# Tuning a minibinder against 2,5-diketo-D-gluconic acid reductase

The target, 2,5-diketo-D-gluconic acid reductase from Entomoplasmatales: MKKIKLNDGNEMPLISFGTYQITDLELCEKAVLNALEVGYRAIDTAQSYFNEEAIGNALEKTNVAREEIFLTTKIWVTNYNSNKTTESFYNSLKKLKTNYVDLVLVHQPFGYYREALSALLKLKELGHIKSIGISNFYDDKLADLCLFNDSDFIPAINQIEINPFFQREKTIENNMKYGVKPMAWAPFAEGKNDIFNNLILKEIANKHNKSVAQVVLRWLYEKDIPFITKSINIERMKENISIFDFSLSNEDKEQIKSLDKGVSQFFNHNDINGVEMLFELVKKRGEIK

The starting design, a 93-residue minibinder: SAEIRELERELRENRREVEEFRRKFDKAKREFDRAKRKADRSGGNDRESKVDVRLAEMDLDPARFDLQDAQSLVERYEQKLERARERARRRNR

The two are predicted to dock like this:
Amino acid sequence: MKKIKLNDGNEMPLISFGTYQITDLELCEKAVLNALEVGYRAIDTAQSYFNEEAIGNALEKTNVAREEIFLTTKIWVTNYNSNKTTESFYNSLKKLKTNYVDLVLVHQPFGYYREALSALLKLKELGHIKSIGISNFYDDKLADLCLFNDSDFIPAINQIEINPFFQREKTIENNMKYGVKPMAWAPFAEGKNDIFNNLILKEIANKHNKSVAQVVLRWLYEKDIPFITKSINIERMKENISIFDFSLSNEDKEQIKSLDKGVSQFFNHNDINGVEMLFELVKKRGEIK
Amino acid sequence: SAEIRELERELRENRREVEEFRRKFDKAKREFDRAKRKADRSGGNDRESKVDVRLAEMDLDPARFDLQDAQSLVERYEQKLERARERARRRNR
């Protein structure tokens, strides 16, 4: 599996198996075991996915050694208070049935994320965390965090939306300027805009005798961007990791560039409507007040 | 042949999965359409109506993706089965 180097000296597989919305614990466990069997060596979860226990069960059963698996979880916004960050992280370790994670992210750029980061740094010193990152930080908050920092800490990863319809070229450049590796969530925009029937992507896929999915993932690979992909279908899992035997031409890349809509396909974390929408989602889930 | 029987078994299983995912998608789509109609009646500026649409979309997106994924696998097994049957016909000629 191809790996990239993070700013803290640790290495991360380019491809992570995502578990978002796999909430049936038996299905999630089976999906993770199948992904490991297929050759995935990075698993992405979060406290807010409510499936960490299923991943722990899979880790307990797999023949793949724990140190060969890059495990990511995320601290949810309701746990950013320093005491709650520490407590919830130890609870995550218990569910995951491990004494460390390879990467922990603060999941959203709202609330007391600096307090959460401080708590995570202490857990890293104790040997429970290899790398610390952030998620959904837009350029101004990223710059603020990296520049107005009392320690030497720079996030290893900023996990953000990157797909053919929201390509984020300037944001990628800005993240890399601070030594932060951007990482793509929703590389297929969860099927939006009929991506798998997109004429440009199909034309490129046909030229290379590949699928649209493989073209999109190869496009991220050639930008040196790690990504998360999800499927409970084992044949799709195999397809999504089979991206190392072809390359995109400059013409292919220019055609993909033309797909950029310049706006999020989900919601904008960096405007008041997006902030209010996330707050209401958290409130309706009963996760605050 | 053993190959053809195996592919027929896989195809039946995957077709059942498509029907399960279609039911989940249809339900999520109805909830999304309902939320969207409610938001449209309020002029599209009501914050709670916008949140309801986004919540429904969060259910719809994975249901759509799962259905597309399952349909793609059925198509793949149909192609494999056709090729296996063509090989068997050629061997028997």
């Amino acid at each position: 599996m191809k790996k990239i180097k993070l700013n803290d000296g640790n290495e991360m597989p380019l491809i992570s198996f995502g578990t978002y919305q796999i909430t049936d614990l038996e299905l999630c466990e089976k999906a993770v075991l199948n992904a490991l069997e297929v050759g995935y060596r990075a698993i992405d979860t979060a406290q807010s996915y409510f499936n960490e226990e299923a991943i722990g069960n899979a880790l307990e059963k797999t023949n793949v050694a724990r140190e060969e698996i890059f495990l990511t979880t995320k601290i949810w916004v309701t746990n950013y208070n320093s005491n709650k960050t520490t407590e919830s992280f130890y609870n995550s370790l218990k569910k995951l049935k491990t004494n460390y994670v390879d990467l922990v992210l603060v999941h959203q750029p709202f609330g007391y994320y600096r307090e959460a980061l401080s708590a995570l740094l202490k857990l890293k010193e104790l040997g429970h965390i290899k790398s610390i990152g952030i998620s959904n930080f837009y350029d101004d908050k990223l710059a603020d965090l990296c520049l107005f920092n009392d320690s030497d800490f720079i996030p290893a990863i900023n996990q953000i939306e990157i797909n053919p319809f929201f390509q984020r070229e300037k944001t990628i450049e800005n993240n890399m300027k601070y030594g932060v590796k951007p990482m793509a969530w929703a590389p297929f925009a969860e099927g939006k805009n009929d991506i798998f029937n997109n004429l440009i992507l199909k034309e490129i896929a046909n030229k290379h005798n590949k699928s649209v999915a493989q073209v999109v993932l190869r496009w991220l690979y050639e930008k040196d961007i790690p990504f998360i992909t999800k499927s409970i279908n084992i044949e799709r899992m195999k397809e999504n990791i089979s991206i190392f035997d072809f390359s995109l031409s400059n013409e292919d890349k220019e055609q993909i560039k033309s797909l950029d809509k310049g706006v999020s396909q989900f919601f904008n974390h960096n405007d008041i409507n997006g902030v209010e929408m996330l707050f209401e989602l958290v409130k309706k889930r009963g996760e605050i007040k | 042949s053993a190959e053809i029987r195996e592919l027929e078994r896989e195809l039946r299983e995957n077709r059942r999965e498509v029907e399960e995912f279609r039911r989940k998608f249809d339900k999520a789509k109805r909830e999304f359409d309902r939320a969207k109609r409610k938001a449209d009646r309020s002029g599209g500026n009501d914050r709670e109506s916008k949140v309801d649409v986004r919540l429904a979309e969060m259910d719809l997106d994975p249901a759509r993706f799962d259905l597309q994924d399952a349909q793609s696998l059925v198509e793949r097994y149909e192609q494999k089965l056709e090729r296996a049957r063509e090989r068997a016909r050629r061997r028997n000629r």

The binder lays its second helix across target loops that carry Q21, F188, E190, K192 and F196. On one side lies a target helix bearing M277, L281 and K284, and on the other a charged helix with E235, R236 and E239.

All structures and binding changes here are computational predictions, not observations. Each step mutates the working design, meaning the best binder so far.

## 1. D to R at position 69

Binder D69 forms a salt bridge with target R236 and a hydrogen bond with S231. With arginine, the binder is predicted to bind less readily, and no reliable pose emerges. Placing a positive charge against R236 probably turns attraction into repulsion. D69 stays.

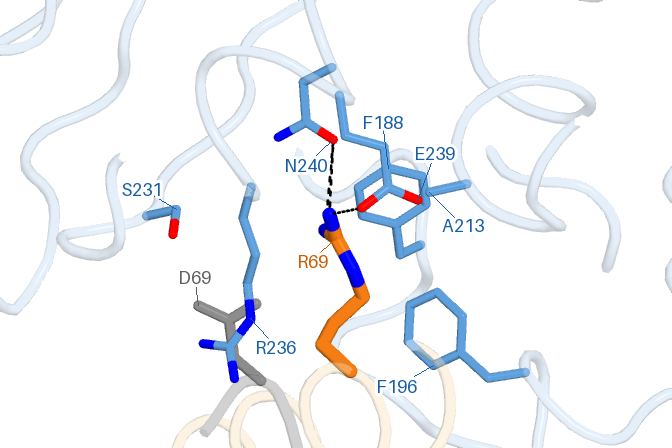
D to R at position 69 near target S231 and R236, with the old side chain gray, the new one orange and target residues blue. Only one of the repeated predictions is pictured each time, with dashes for its possible hydrogen bonds; the discussion ignores those that don't recur across predictions.

## 2. R to F at position 76

Binder R76 pairs with target E239 but sits near the like-charged R236. The mutation leaves predicted binding as it was. Phenylalanine rests against target E235, and the new packing and relieved repulsion may offset the lost salt bridge. The working design is unchanged.

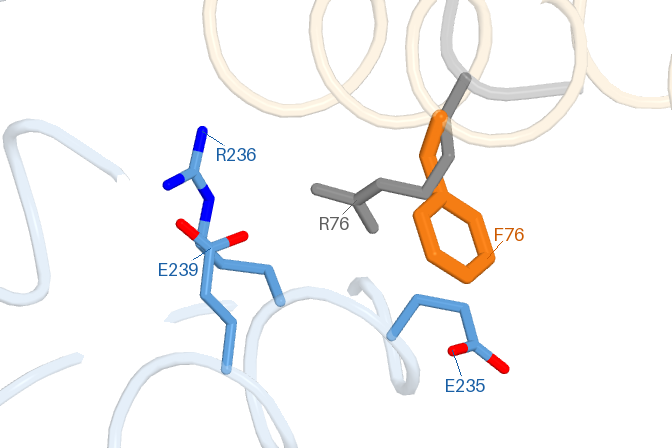
R to F at position 76, with target E235, R236 and E239.

## 3. E to Q at position 57, M to Y at 58, D to N at 61

Binder E57 and D61 form salt bridges with target K192, while M58 touches target Q21 and L281. This variant performs far worse than the working design in the prediction and is dropped. It has no dependable pose. Neutralizing the partners of K192 is a plausible cause, though the bulky tyrosine could also contribute.

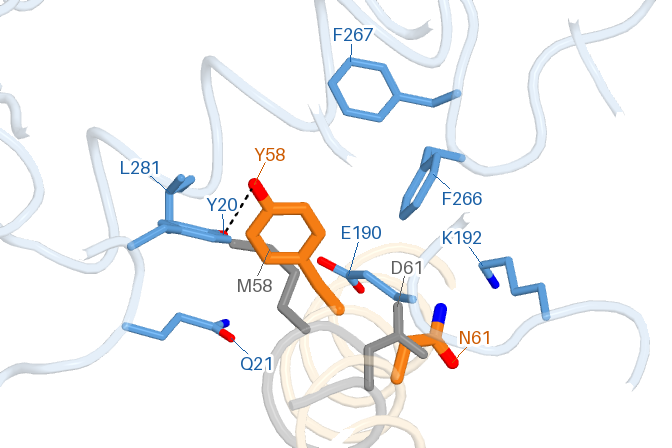
M to Y at position 58 and D to N at 61, with target Q21, E190, K192 and L281.

## 4. R to K at position 47, F to E at 65, R to F at 76

Binder R47 pairs with target E276 and E280, F65 lies against F188, E190 and F196, and R76 pairs with E239. The computed verdict on binding is favorable, and all three mutations are kept.

E65 retains the packing and adds a hydrogen bond to the backbone of target E190. F76 now meets target K210, while K47 only grazes E276. The backbone bond may explain the gain, but these mutations cannot be credited separately.

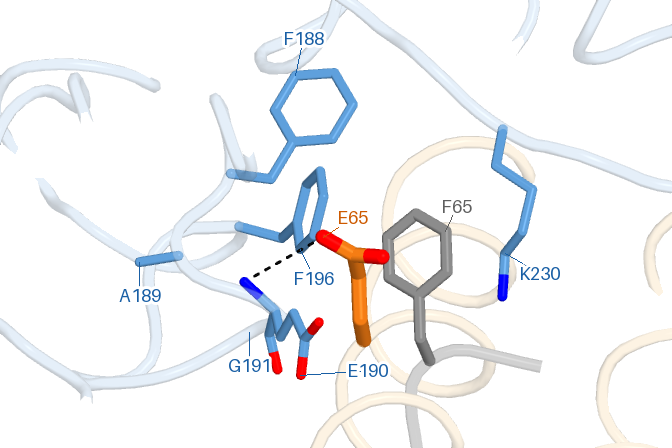
F to E at position 65, with target F188, E190 and F196.

## 5. D to Q at position 61

Binder D61 pairs with target K192 while lying against the acidic E190. The predicted result is a loss of binding relative to the working design, and the variant cannot be placed with confidence. As step 3 also suggests, the salt bridge seems worth the nearby repulsion. D61 stays.

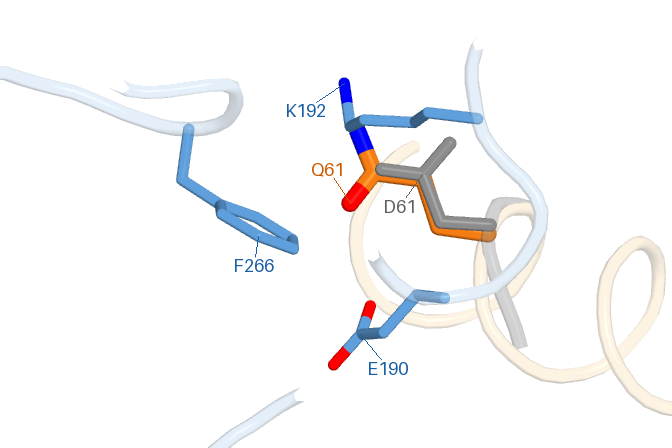
D to Q at position 61, with target E190, K192 and F266.

## 6. R to L at position 64

Binder R64 rests on target G191, near the positive K192. The mutant is expected to bind less avidly and is set aside. Leucine makes no lasting contact, and binder Q68 loses its hydrogen bond to the G191 backbone. A long, flexible side chain may help seat this loop despite the like charge.

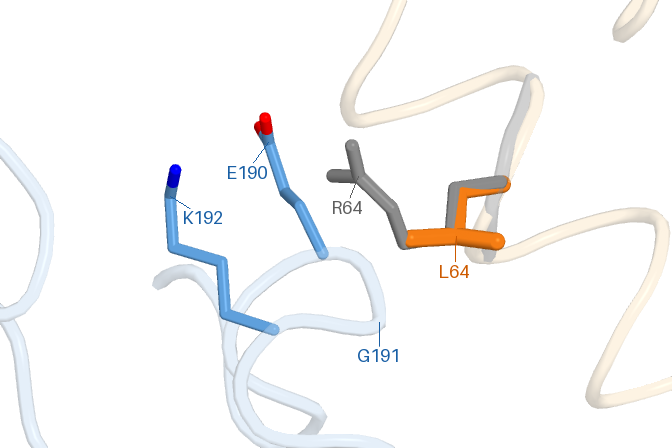
R to L at position 64, with target E190, G191 and K192.

## 7. D to E at position 69

Binder D69 now touches target F196 as well as pairing with R236. With glutamate, the binder is predicted to bind more readily, so E69 is kept. It holds the same partners and comes near the like-charged target E239. The contacts do not clearly explain the gain, though extra reach may improve the salt bridge geometry.

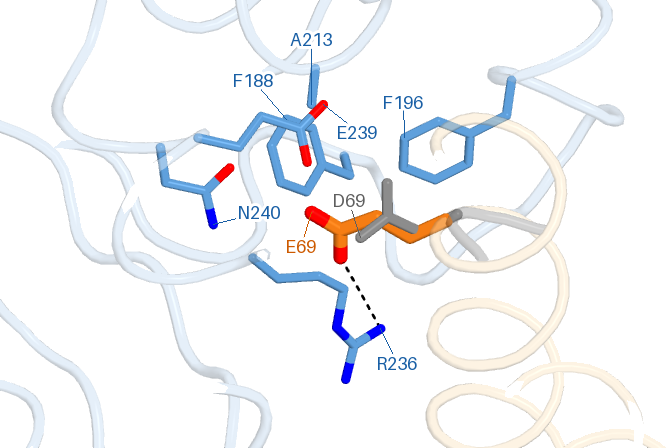
D to E at position 69, with target F196, R236 and E239.

## 8. R to F at position 64, E to F at 65

Binder R64 contacts target G191, and E65 lies against F188 and E190. Together the mutations sharply reduce predicted binding, leave no trustworthy pose and are discarded. The starting design accommodated F65, so the trouble may lie in losing R64 or in crowding adjacent rings against a largely polar loop.

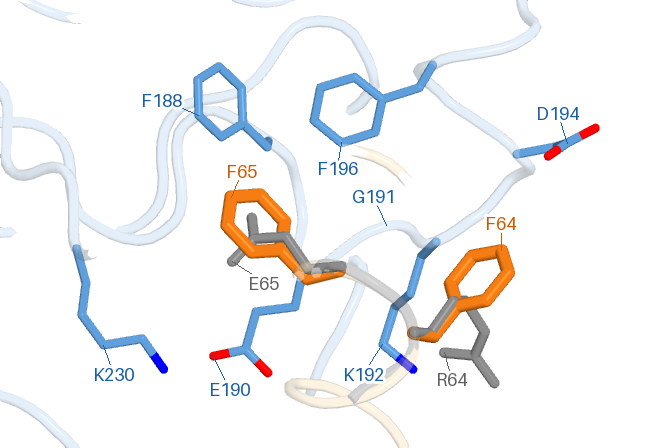
R to F at position 64 and E to F at 65, laid onto the earlier design's pose, with target F188, E190, G191 and K192.

## 9. K to M at position 50, L to N at 55

Binder K50 only brushes target M277, while L55 sits against L281 and K284. In the model, this variant performs on par with the working design and is not adopted. M50 remains peripheral. N55 gives up target L281 but hydrogen-bonds to R285, apparently an even trade of hydrophobic for polar contact.

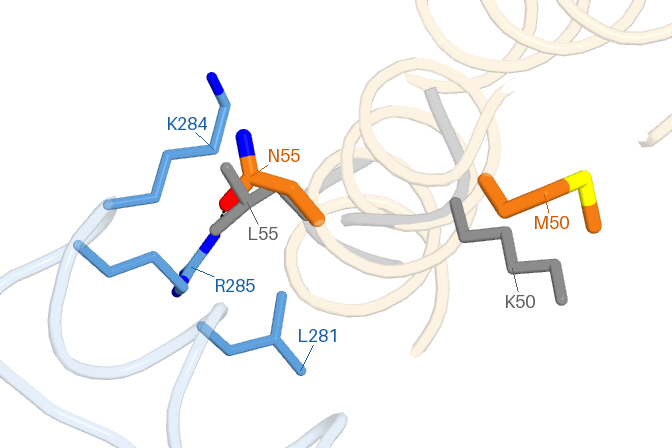
K to M at position 50 and L to N at 55, with target L281, K284 and R285.

## 10. L to Y at position 73

Binder L73 makes only glancing contact with target E235, R236 and E239. The result is a predicted gain in binding, and Y73 joins the working design.

Tyrosine fits against target S211, R236 and E239 and hydrogen-bonds to S211. Further hydrogen bonds appear, including binder N14 to target R236 and binder Y77 to target E239. The ring probably fills space that leucine left open, with its hydroxyl as an anchor.

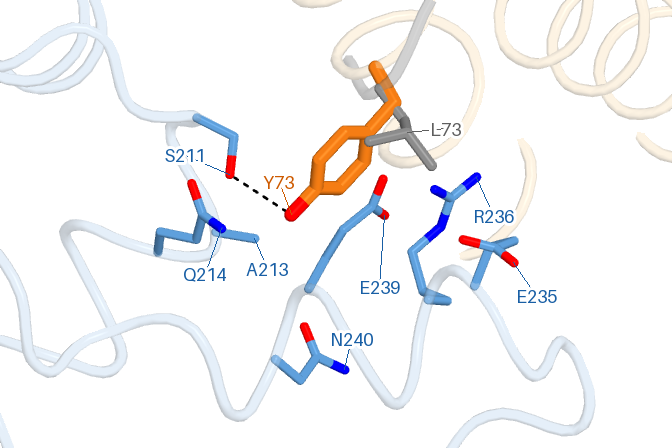
L to Y at position 73, with target S211, R236 and E239.

## 11. F to W at position 76

Binder F76 lies against target K210 and S211. The mutant is expected to bind less avidly, so F76 stays. Tryptophan contacts target N209 and K210, while binder Y77 loses its bond to E239 and binder S72 leaves F196. The larger ring may nudge this part of the helix out of place.

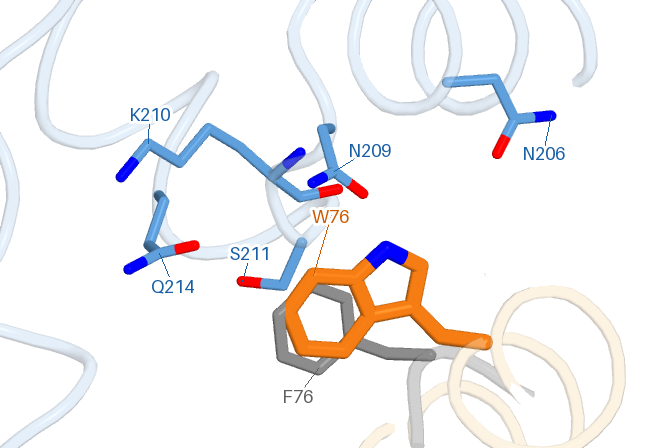
F to W at position 76, with target N209, K210 and S211.

## 12. E to L at position 10, N to Q at 14

On the binder's first helix, E10 sits near the like-charged target E235, and N14 hydrogen-bonds to R236. The mutated binder is predicted to bind more readily, and both changes carry forward.

L10 packs against target E235, Q14 bonds to N233 as well as R236, and binder E69 and Y73 gain hydrogen bonds to target N240. Relieved repulsion, the longer amide or both could be responsible.

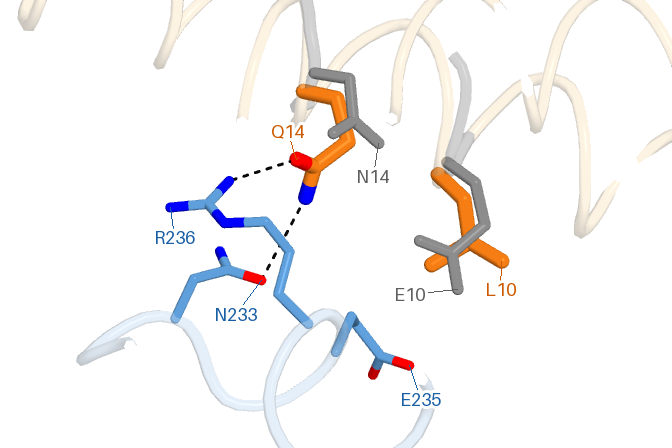
E to L at position 10 and N to Q at 14, with target N233, E235 and R236.

## 13. R to Y at position 54, R to L at 83

Binder R54 leans on target M277, and R83 hydrogen-bonds to N209. The pair leaves computed binding unchanged and is not kept. Y54 still contacts M277, whereas L83 scarcely reaches N209. That hydrogen bond may matter little, unless the tyrosine compensates for its loss.

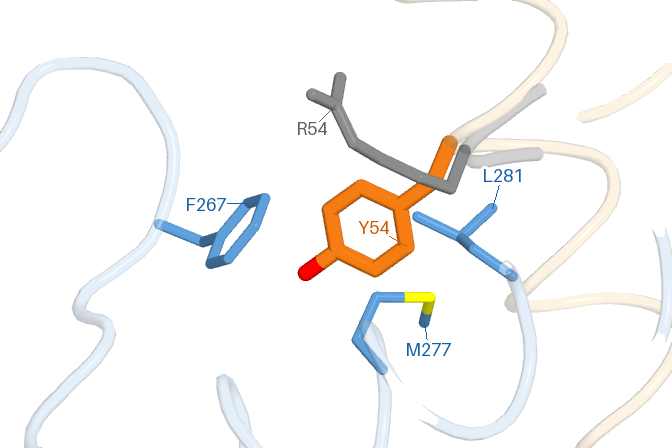
R to Y at position 54, with target F267, M277 and L281.

## 14. E to D at position 17, R to K at 64

Binder E17 hydrogen-bonds to target N233 and pairs with R236, while R64 touches G191. The variant is predicted to match the working design, which stays. D17 preserves those polar links. K64 skims the target loop, and binder E65 and Q68 lose their bonds to its backbone. The contacts do not explain why these losses are tolerated.

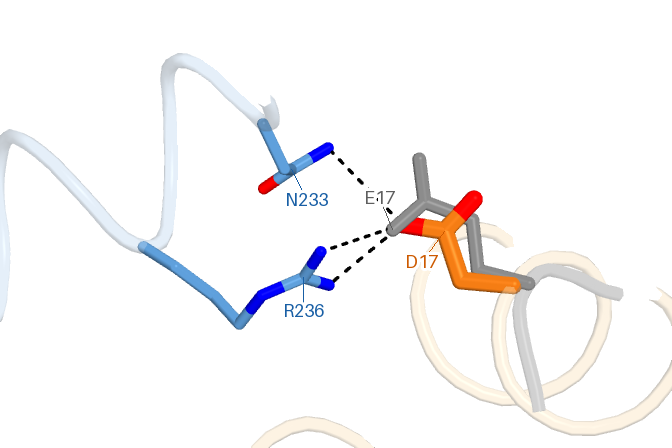
E to D at position 17, with target N233 and R236.

## 15. P to D at position 62

Binder P62 rests against target Q21. The modelled verdict on binding is neutral, and proline remains. Aspartate keeps that contact and adds a salt bridge to target K230, but binder Q68 loses its bond to the G191 backbone. The effects may cancel.

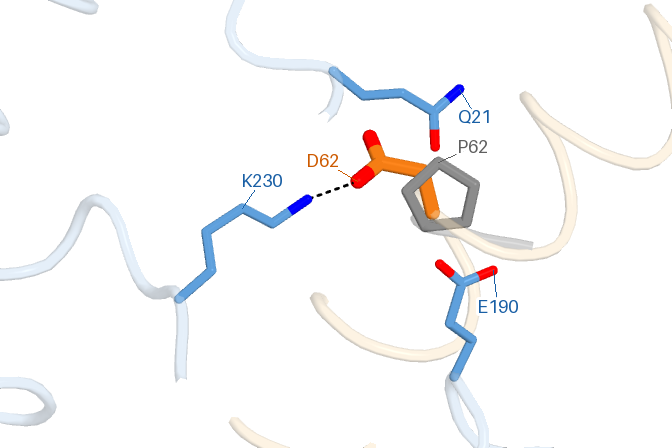
P to D at position 62, with target Q21, E190 and K230.

## 16. M to V at position 58

Binder M58 makes a backbone hydrogen bond to target Q21 and touches L281. The mutant is expected to bind about as well as the working design and is not adopted. Valine keeps the backbone bond but loses L281, suggesting that this packing contributes little.

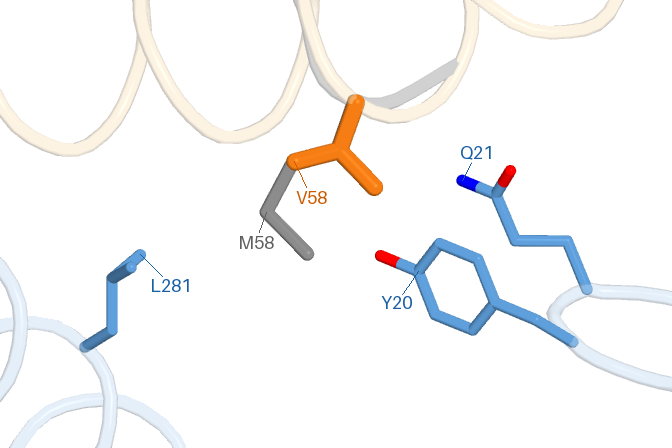
M to V at position 58, with target Y20, Q21 and L281.

## The final design and what the target wants

The best design overall comes from step 12: SAEIRELERLLREQRREVEEFRRKFDKAKREFDRAKRKADRSGGNDKESKVDVRLAEMDLDPAREDLQEAQSYVEFYEQKLERARERARRRNR

It carries L10, Q14, K47, E65, E69, Y73 and F76, and is predicted to bind far better than the start, with a confidently modelled interface.

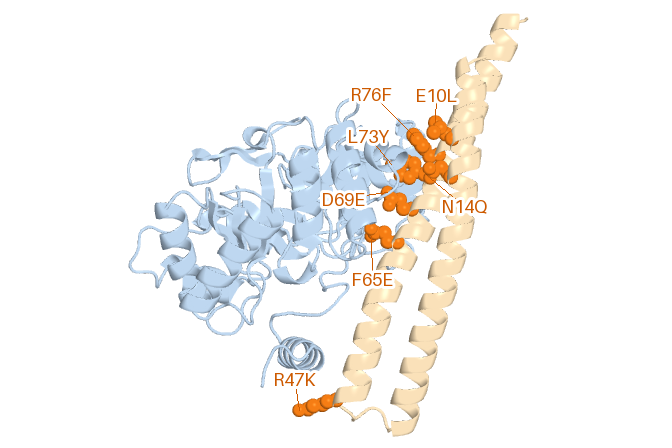
The final complex, with the target pale blue, the binder pale orange and side chains that differ from the start as orange spheres.

The predictions favor acidic binder residues facing the target's positive charges: D61, alongside E57, at K192, and glutamate over aspartate at position 69 beside R236. Along target residues 188 to 196, they favor a long basic side chain at binder position 64, with E65 and Q68 bonding to the loop's backbone.

Near target K210 and S211, the favored binder residues are tyrosine at 73 and phenylalanine over tryptophan at 76. Binder L10 and Q14, tested only together, suit target N233, E235 and R236. Binder positions 54, 55, 58 and 62 appear more tolerant.

The predictions argue against a positive charge at binder position 69, a neutral amide at 61, leucine at 64 and paired phenylalanines at 64 and 65.